# Nanobody substitutions at an interface with DndE

The starting design is a 114-residue nanobody (VHH) set against a largely helical surface of the DNA sulfur modification protein DndE, from the Terrabacteria group. All structures and binding outcomes here are computed, not measured.

Target sequence: MVFKLKTSKETMRVFNDISANIHLQPFALAKIAIALSIRESAELDADSFNTDTDGLELNRQTITGEYDDLFKALIINKNGCDLSEEEYFPKYLKAHLDRGAKLLYAEYKYSGSNFYNHLANLDRSI

Starting nanobody: DVQLQESGGGLVQAGGSLRLSCAASGSISKFYVTGWWRQAPGKEREFVARITYSGRIALADSVKGRFTISIDSAENTLALQMNRLKPEDTAVYYCFAYDDTDYWGQGTQVTVSS

Here is the predicted structure of the unmutated complex.
Amino acid sequence: MVFKLKTSKETMRVFNDISANIHLQPFALAKIAIALSIRESAELDADSFNTDTDGLELNRQTITGEYDDLFKALIINKNGCDLSEEEYFPKYLKAHLDRGAKLLYAEYKYSGSNFYNHLANLDRSI
Amino acid sequence: DVQLQESGGGLVQAGGSLRLSCAASGSISKFYVTGWWRQAPGKEREFVARITYSGRIALADSVKGRFTISIDSAENTLALQMNRLKPEDTAVYYCFAYDDTDYWGQGTQVTVSS
């Protein structure tokens, strides 16, 4: 069973930038990024599954924590078929995390002083 | 390397309309987000509008209800429709795109006279 995940280099850059300016911890940003990607109507494409591993190393407990069963259920539902643990965590969760980081950067970059309001609206959209 | 080129700027009277276009040398639908920023003389560049590749739109509060952003995939352009223009909208308008790299156009002048 895989308990660690390496993010893409872009995910690391995005999380470092946001953490420096908004004072959110990387583990909170990871959960938000995954949620944004799950909410996204576009399906994961081949590029989403082929992001690099040159970023942050994160423990599964840090990324999903007590919400792991919820994230897995949401990802399986979006995928339309069941996933093994070896598919879920190192493949699908990583893809959602790395795509979610790009979506999070778009919200952060283009919401300015209203970024927290965008995050609150995410809660209502899920 | 992607190049962005704005067009459609000009002089317009208050209450008028103007449509800006941004042409991209690569496929504009590949960007995670595209949008418009503006800069008035002596002021910092400020956000106007953006659209994500899945069609999610955000607008600055100052332009909500007046401006519309859209992508024309067939023409490979990003558009900003500006209605009920005010003198405060006077600025250089810049096209912006993000695909792990930030791309900016050179800007187009919009001047709104009273």

Numbering is sequential along each chain, not by an antibody scheme. Binder Val33, Trp37, Phe47, Arg50 and Phe96 gather around target Tyr110, and Arg50 also pairs with target Glu107. In CDR2, Tyr53 and Ser54 meet target Glu40, while Arg56 lies near the like-charged target Arg39. CDR1 Tyr32 and CDR3 Asp100 contact target Lys102, and CDR3 Tyr98 reaches target Glu10 and Tyr105.

Each mutant is compared with the baseline, the best design up to that point. Substitutions always refer to the binder.

## Y53P/R56Y

In silico, the Y53P/R56Y mutant's affinity declines relative to the baseline. No reliable complex emerges. Removing the charge near target Arg39 might help, but proline gives up the ring against target Glu40 and may distort CDR2.

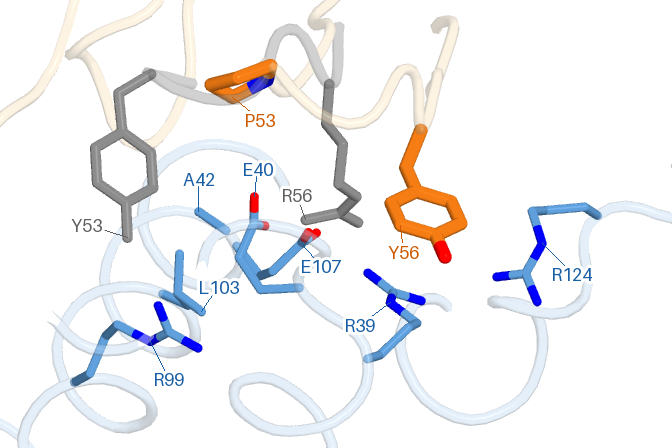
R56Y and Y53P near target Arg39 and Glu40, with old side chains gray, new ones orange and target residues blue. Each close-up shows one of several predicted models, with close polar atoms joined by dashes; the text follows the consensus of the predictions, so the two can differ.

## V33A/Y53F/R56H

For the binder carrying V33A/Y53F/R56H, predicted association is disfavored. Its placement is uncertain. Alanine shortens the side chain against target Ala106 and Tyr110, and CDR2 loses a hydroxyl and an arginine, but their effects cannot be separated.

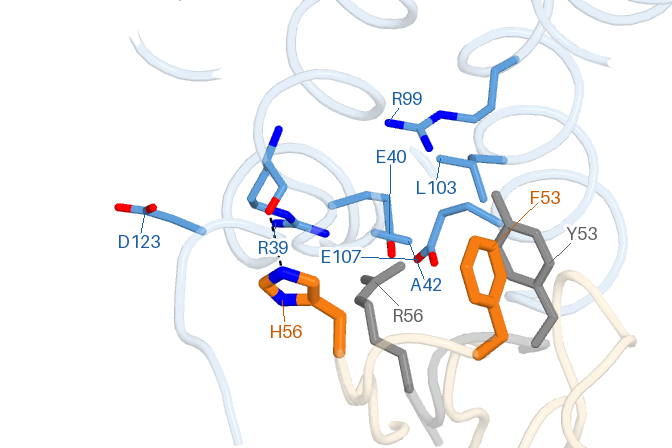
R56H and Y53F with target Arg39, Glu40 and Glu107.

## V33L/D99L

The V33L/D99L form is predicted to perform better than the baseline, and replaces it. Leu33 keeps target Ala106 and trades Tyr110 for Lys109, while binder Leu99 only grazes target Lys102. Binder Tyr32 gains target Arg99 and Leu103, and binder Asp100 no longer crowds target Glu10. Wider packing and less repulsion may both contribute.

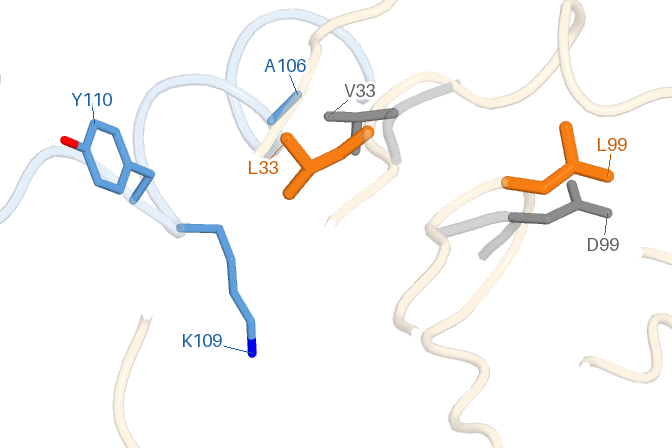
V33L and D99L with target Ala106, Lys109 and Tyr110.

## Y53R/R56H

Computed affinity for Y53R/R56H is on par with the baseline, which stands. Arg53 forms a salt bridge with target Glu40, and His56 hydrogen-bonds to target Glu107. However, the Tyr53 contacts with target Ala42 and Leu103 disappear, as does the bridge from binder Arg50 to Glu107. Gains and losses apparently cancel.

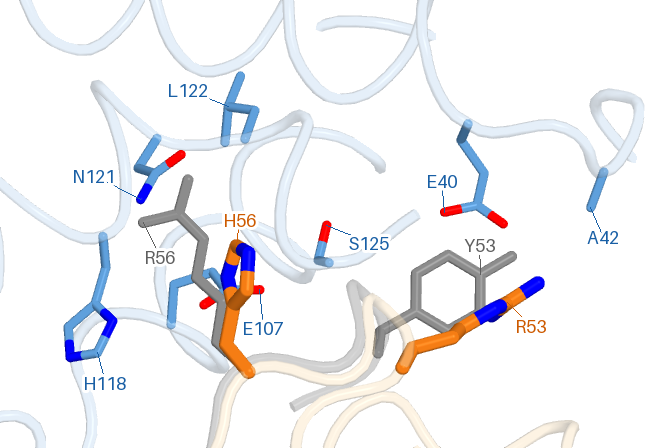
R56H and Y53R near target Glu40, Glu107 and Leu122, with the old binder laid onto the new pose.

## L33E/R50L

With L33E/R50L, modelled association is less favorable than for the baseline. The binder finds no dependable position. Glutamate puts a charge where leucine lay against target Ala106 and Lys109, and Leu50 cannot pair with target Glu107; either could be costly.

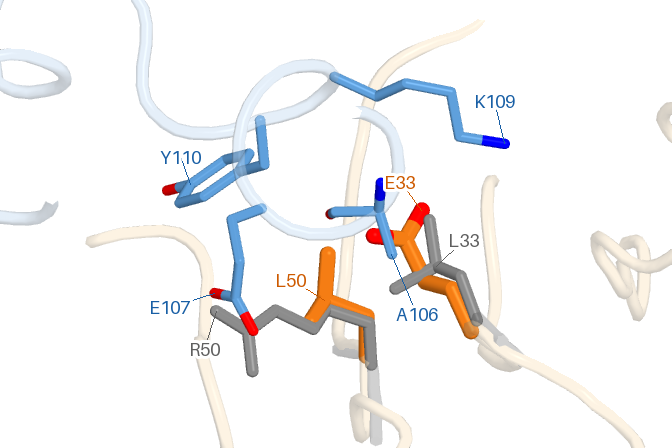
L33E and R50L with target Ala106, Glu107, Lys109 and Tyr110.

## L33F/R50K

The L33F/R50K form is expected to perform worse than the baseline. Its docking is also unresolved. Lysine preserves the charge facing target Glu107, so the bulky ring near target Ala106 or the loss of arginine's shape may be responsible.

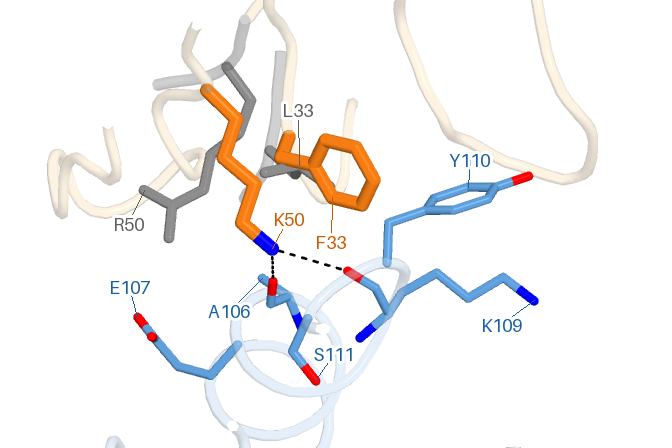
R50K and L33F with target Ala106, Glu107 and Tyr110.

## R50I/Y53R/T101G/D102E

In silico, R50I/Y53R/T101G/D102E improves affinity and becomes the baseline. Ile50 retains target Tyr110, and binder Arg56 takes over the salt bridge to target Glu107. The longer binder Glu102 keeps aspartate's bonds to target Tyr105 and Lys109 and adds packing against Tyr105. Arg53 and Gly101 make only glancing contacts. CDR2 seems to divide its nonpolar and ionic roles more effectively, though no substitution is isolated.

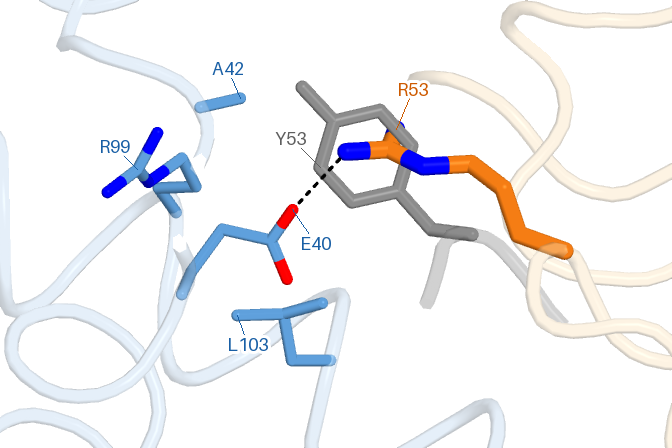
Y53R with target Glu40, Ala42, Arg99 and Leu103.

## R53H/R56I/I57W

For R53H/R56I/I57W, predicted association is strongly disfavored. No trustworthy pose results. Ile56 cannot maintain the bridge to target Glu107, a plausible cost now that binder position 50 is also nonpolar. His53 and the bulky Trp57 replace residues that only skim the target.

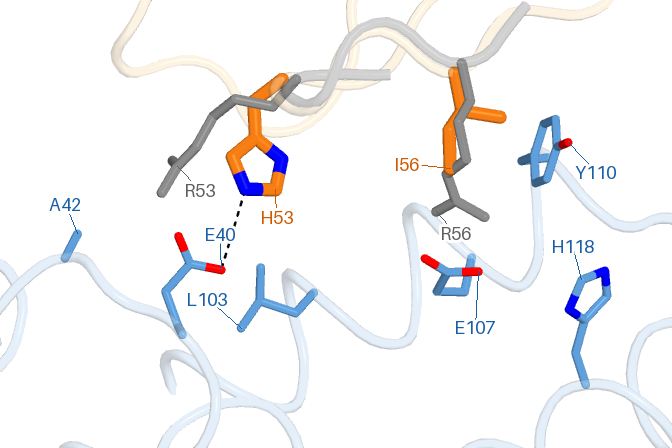
R56I and R53H with target Glu40, Glu107 and Tyr110.

## F96Y

The F96Y form is predicted to outperform the baseline and is carried forward. Both rings rest against target Lys109, and the added hydroxyl shows no hydrogen bond of its own to the target. Binder Glu102 gains a salt bridge with target Arg13, suggesting an indirect benefit through the positioning of CDR3.

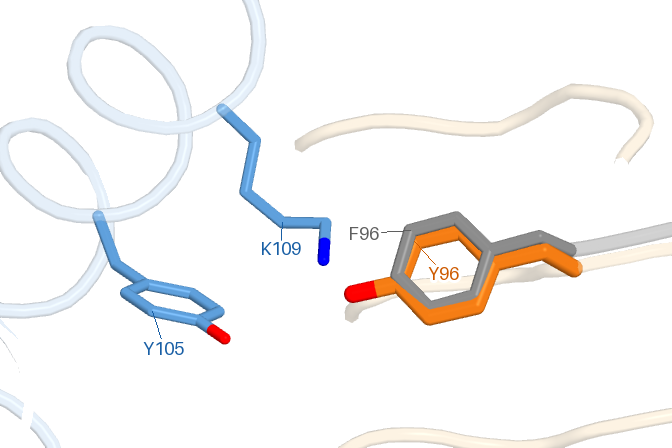
F96Y with target Tyr105 and Lys109.

## F31L/L33A/R56K

Computed affinity rises with F31L/L33A/R56K, giving a new baseline. Ala33 contacts target Ala106 instead of Lys109, which binder Ile50 now reaches. Lys56 preserves the contacts with target Glu107 and Tyr110, and position 31 stays off the interface. Alanine may permit a closer fit, although binder Arg53 loses a bridge to target Glu40.

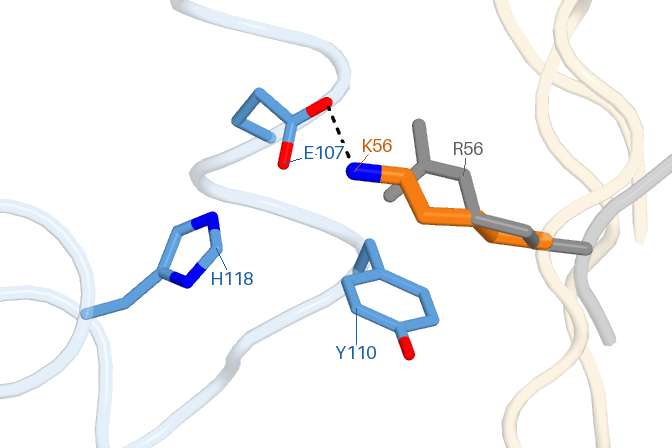
R56K with target Glu107, Tyr110 and His118.

## T52L/Y96F/G101L

With T52L/Y96F/G101L, modelled association is far less favorable than for the baseline. Leu52 extends from target Tyr110 to Ala106 and Glu107, but Phe96 leaves target Lys109 for Tyr110, and Leu101 has no steady partner. Binder Trp37 and Ile50 also lose Lys109, and the bridge to target Arg13 breaks. The reversal of F96Y probably contributes.

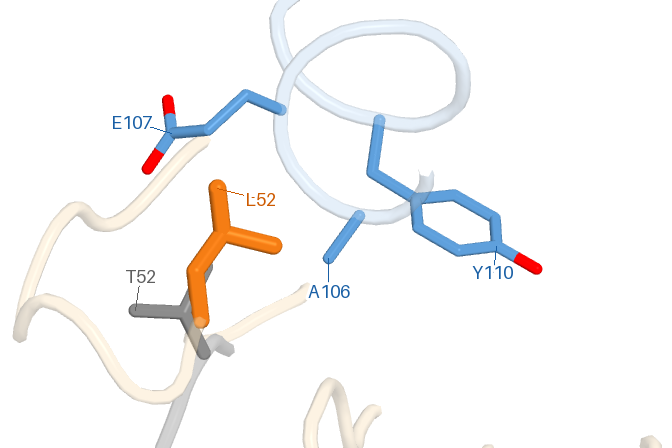
T52L with target Ala106, Glu107 and Tyr110.

## T34I/K56N

The T34I/K56N form is expected to perform better than the baseline and succeeds it. Asn56 gives up Tyr110 on the target and exchanges the salt bridge to Glu107 for a hydrogen bond. Binder Thr52 also bonds to Glu107, and binder Phe47 regains Tyr110. Neutral donors thus appear sufficient here, although Ile34, with no steady target contact, could act indirectly.

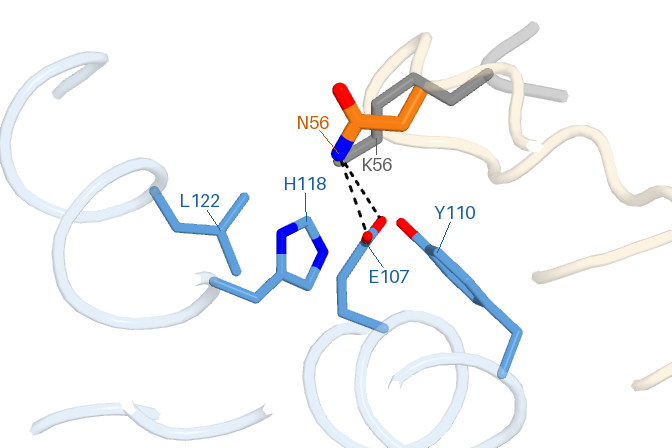
K56N with target Glu107, Tyr110 and His118.

## Y32L/Y98V

In silico, affinity falls sharply with Y32L/Y98V. The complex cannot be placed reliably. In the baseline, Tyr32 covers target Arg99, Lys102 and Leu103, while Tyr98 spans target Lys102, Tyr105 and Ala106 and hydrogen-bonds to Glu10. Smaller aliphatic side chains probably cannot replace that coverage.

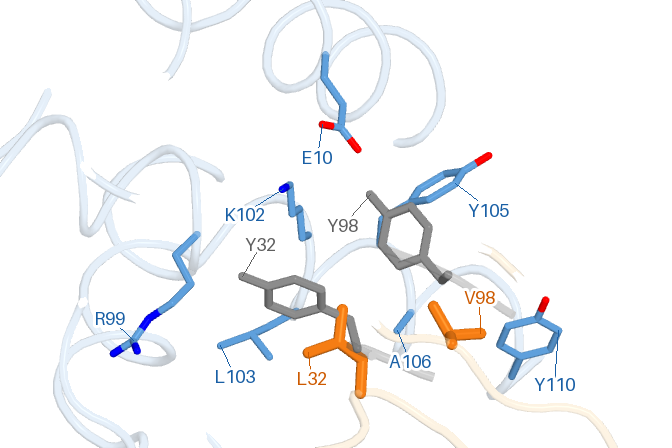
Y98V and Y32L with target Glu10, Arg99, Lys102 and Tyr105.

## I50V/N56Y/Y98E

For I50V/N56Y/Y98E, predicted association is heavily disfavored. The pose shifts. Glu98 abandons the tyrosine's site for target Lys109 and Tyr110, possibly repelled by target Glu10. Tyr56 exchanges the bond to target Glu107 for contacts with Tyr110, Ser111 and His118, while Val50 stays on Tyr110. The new contacts do not appear to compensate.

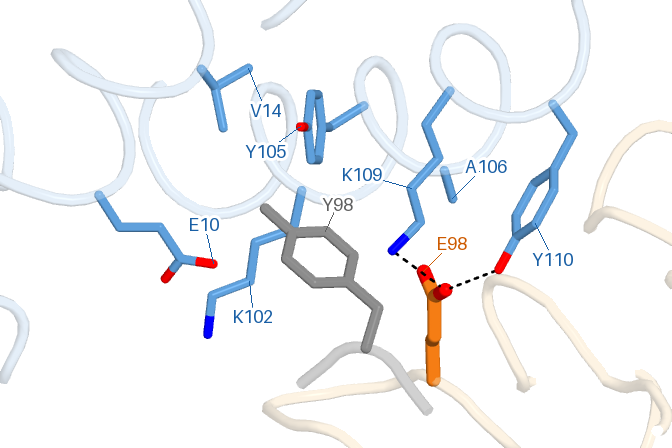
Y98E with target Glu10, Tyr105, Lys109 and Tyr110.

## I50E

The I50E form is predicted to perform far worse than the baseline. Glutamate still lies against target Tyr110, but binder Thr52 loses that ring, binder Tyr98 loses target Ala106, and the bridge to target Arg13 disappears. An unpaired negative charge near target Glu107 is the likely liability.

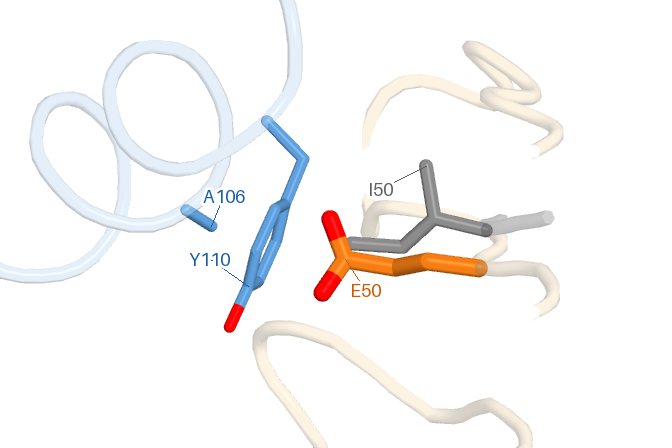
I50E with target Ala106 and Tyr110.

## I50R/N56R/Y96F/D100N

Computed affinity drops steeply with I50R/N56R/Y96F/D100N. Both arginines form salt bridges with target Glu107, yet binder Thr52 and Ala58 lose target Tyr110. Phe96 again leaves target Lys109, as does binder Trp37, while Asn100 remains peripheral. The added ion pairs seem not to repay the disturbed packing.

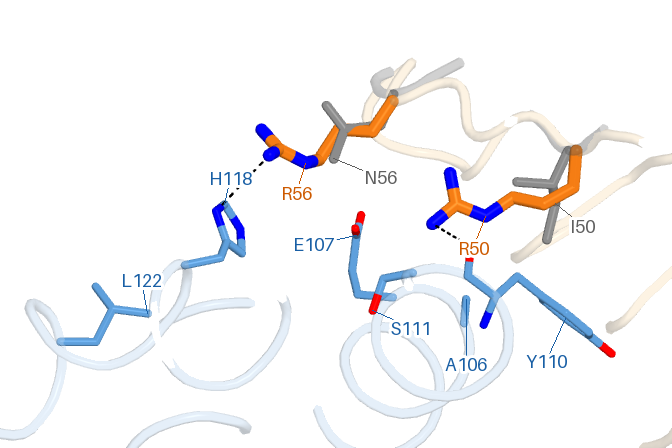
N56R and I50R with target Glu107 and Tyr110.

## N56K/Y96R

With N56K/Y96R, modelled association is much less favorable than for the baseline. Lys56 leaves target Glu107 for His118, and Arg96 loses target Lys109 and only brushes Tyr110. Since lysine served at position 56 earlier, the likelier cause is replacing an aromatic ring with a positive charge beside Lys109.

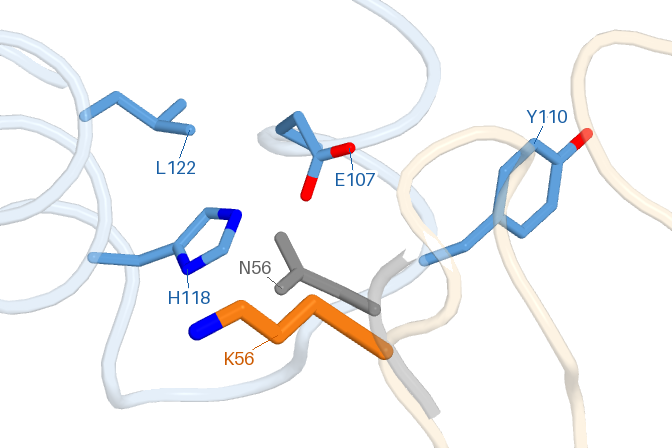
N56K with target Glu107, Tyr110 and His118.

## The final design and the target's preferences

The best design overall is the T34I/K56N mutant, which differs from the start by F31L/V33A/T34I/R50I/Y53R/R56N/F96Y/D99L/T101G/D102E. Its interface is confidently modelled, and its predicted binding is far better than that of the starting design.

Final sequence: DVQLQESGGGLVQAGGSLRLSCAASGSISKLYAIGWWRQAPGKEREFVAIITRSGNIALADSVKGRFTISIDSAENTLALQMNRLKPEDTAVYYCYAYLDGEYWGQGTQVTVSS

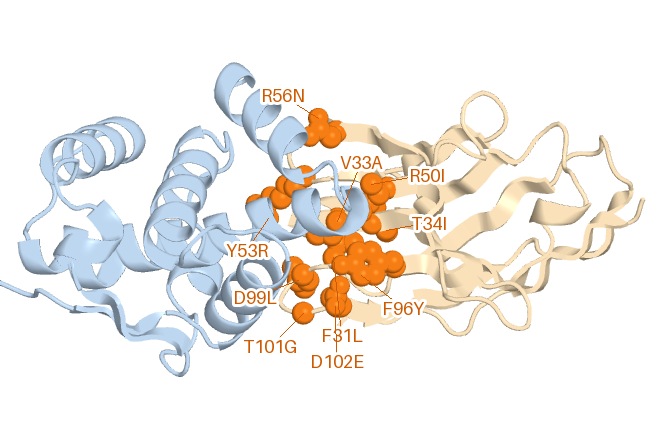
The final complex, with the target pale blue, the binder pale orange and side chains that differ from the start as orange spheres.

The predictions favor aromatic coverage of the target surface from Arg99 to Tyr110. Binder Tyr32 and Tyr98 flank target Lys102, binder Trp37 and Tyr96 hold target Lys109, and binder Phe47, Ile50, Thr52 and Ala58 surround target Tyr110. A small residue suits binder position 33.

Polar partners complete the modelled interface. Binder Thr52, Ser54 and Asn56 hydrogen-bond to target Glu107, binder Arg53 pairs with target Glu40 despite lying near Arg99, and binder Glu102 bridges target Arg13 and Lys109.

The clearest evidence, from single substitutions, favors tyrosine over phenylalanine at binder position 96 and isoleucine over glutamate at position 50. Combined mutants also argue against removing the tyrosines at binder positions 32 and 98, placing a positive charge at 96, or adding salt bridges at the expense of packing around target Lys109 and Tyr110.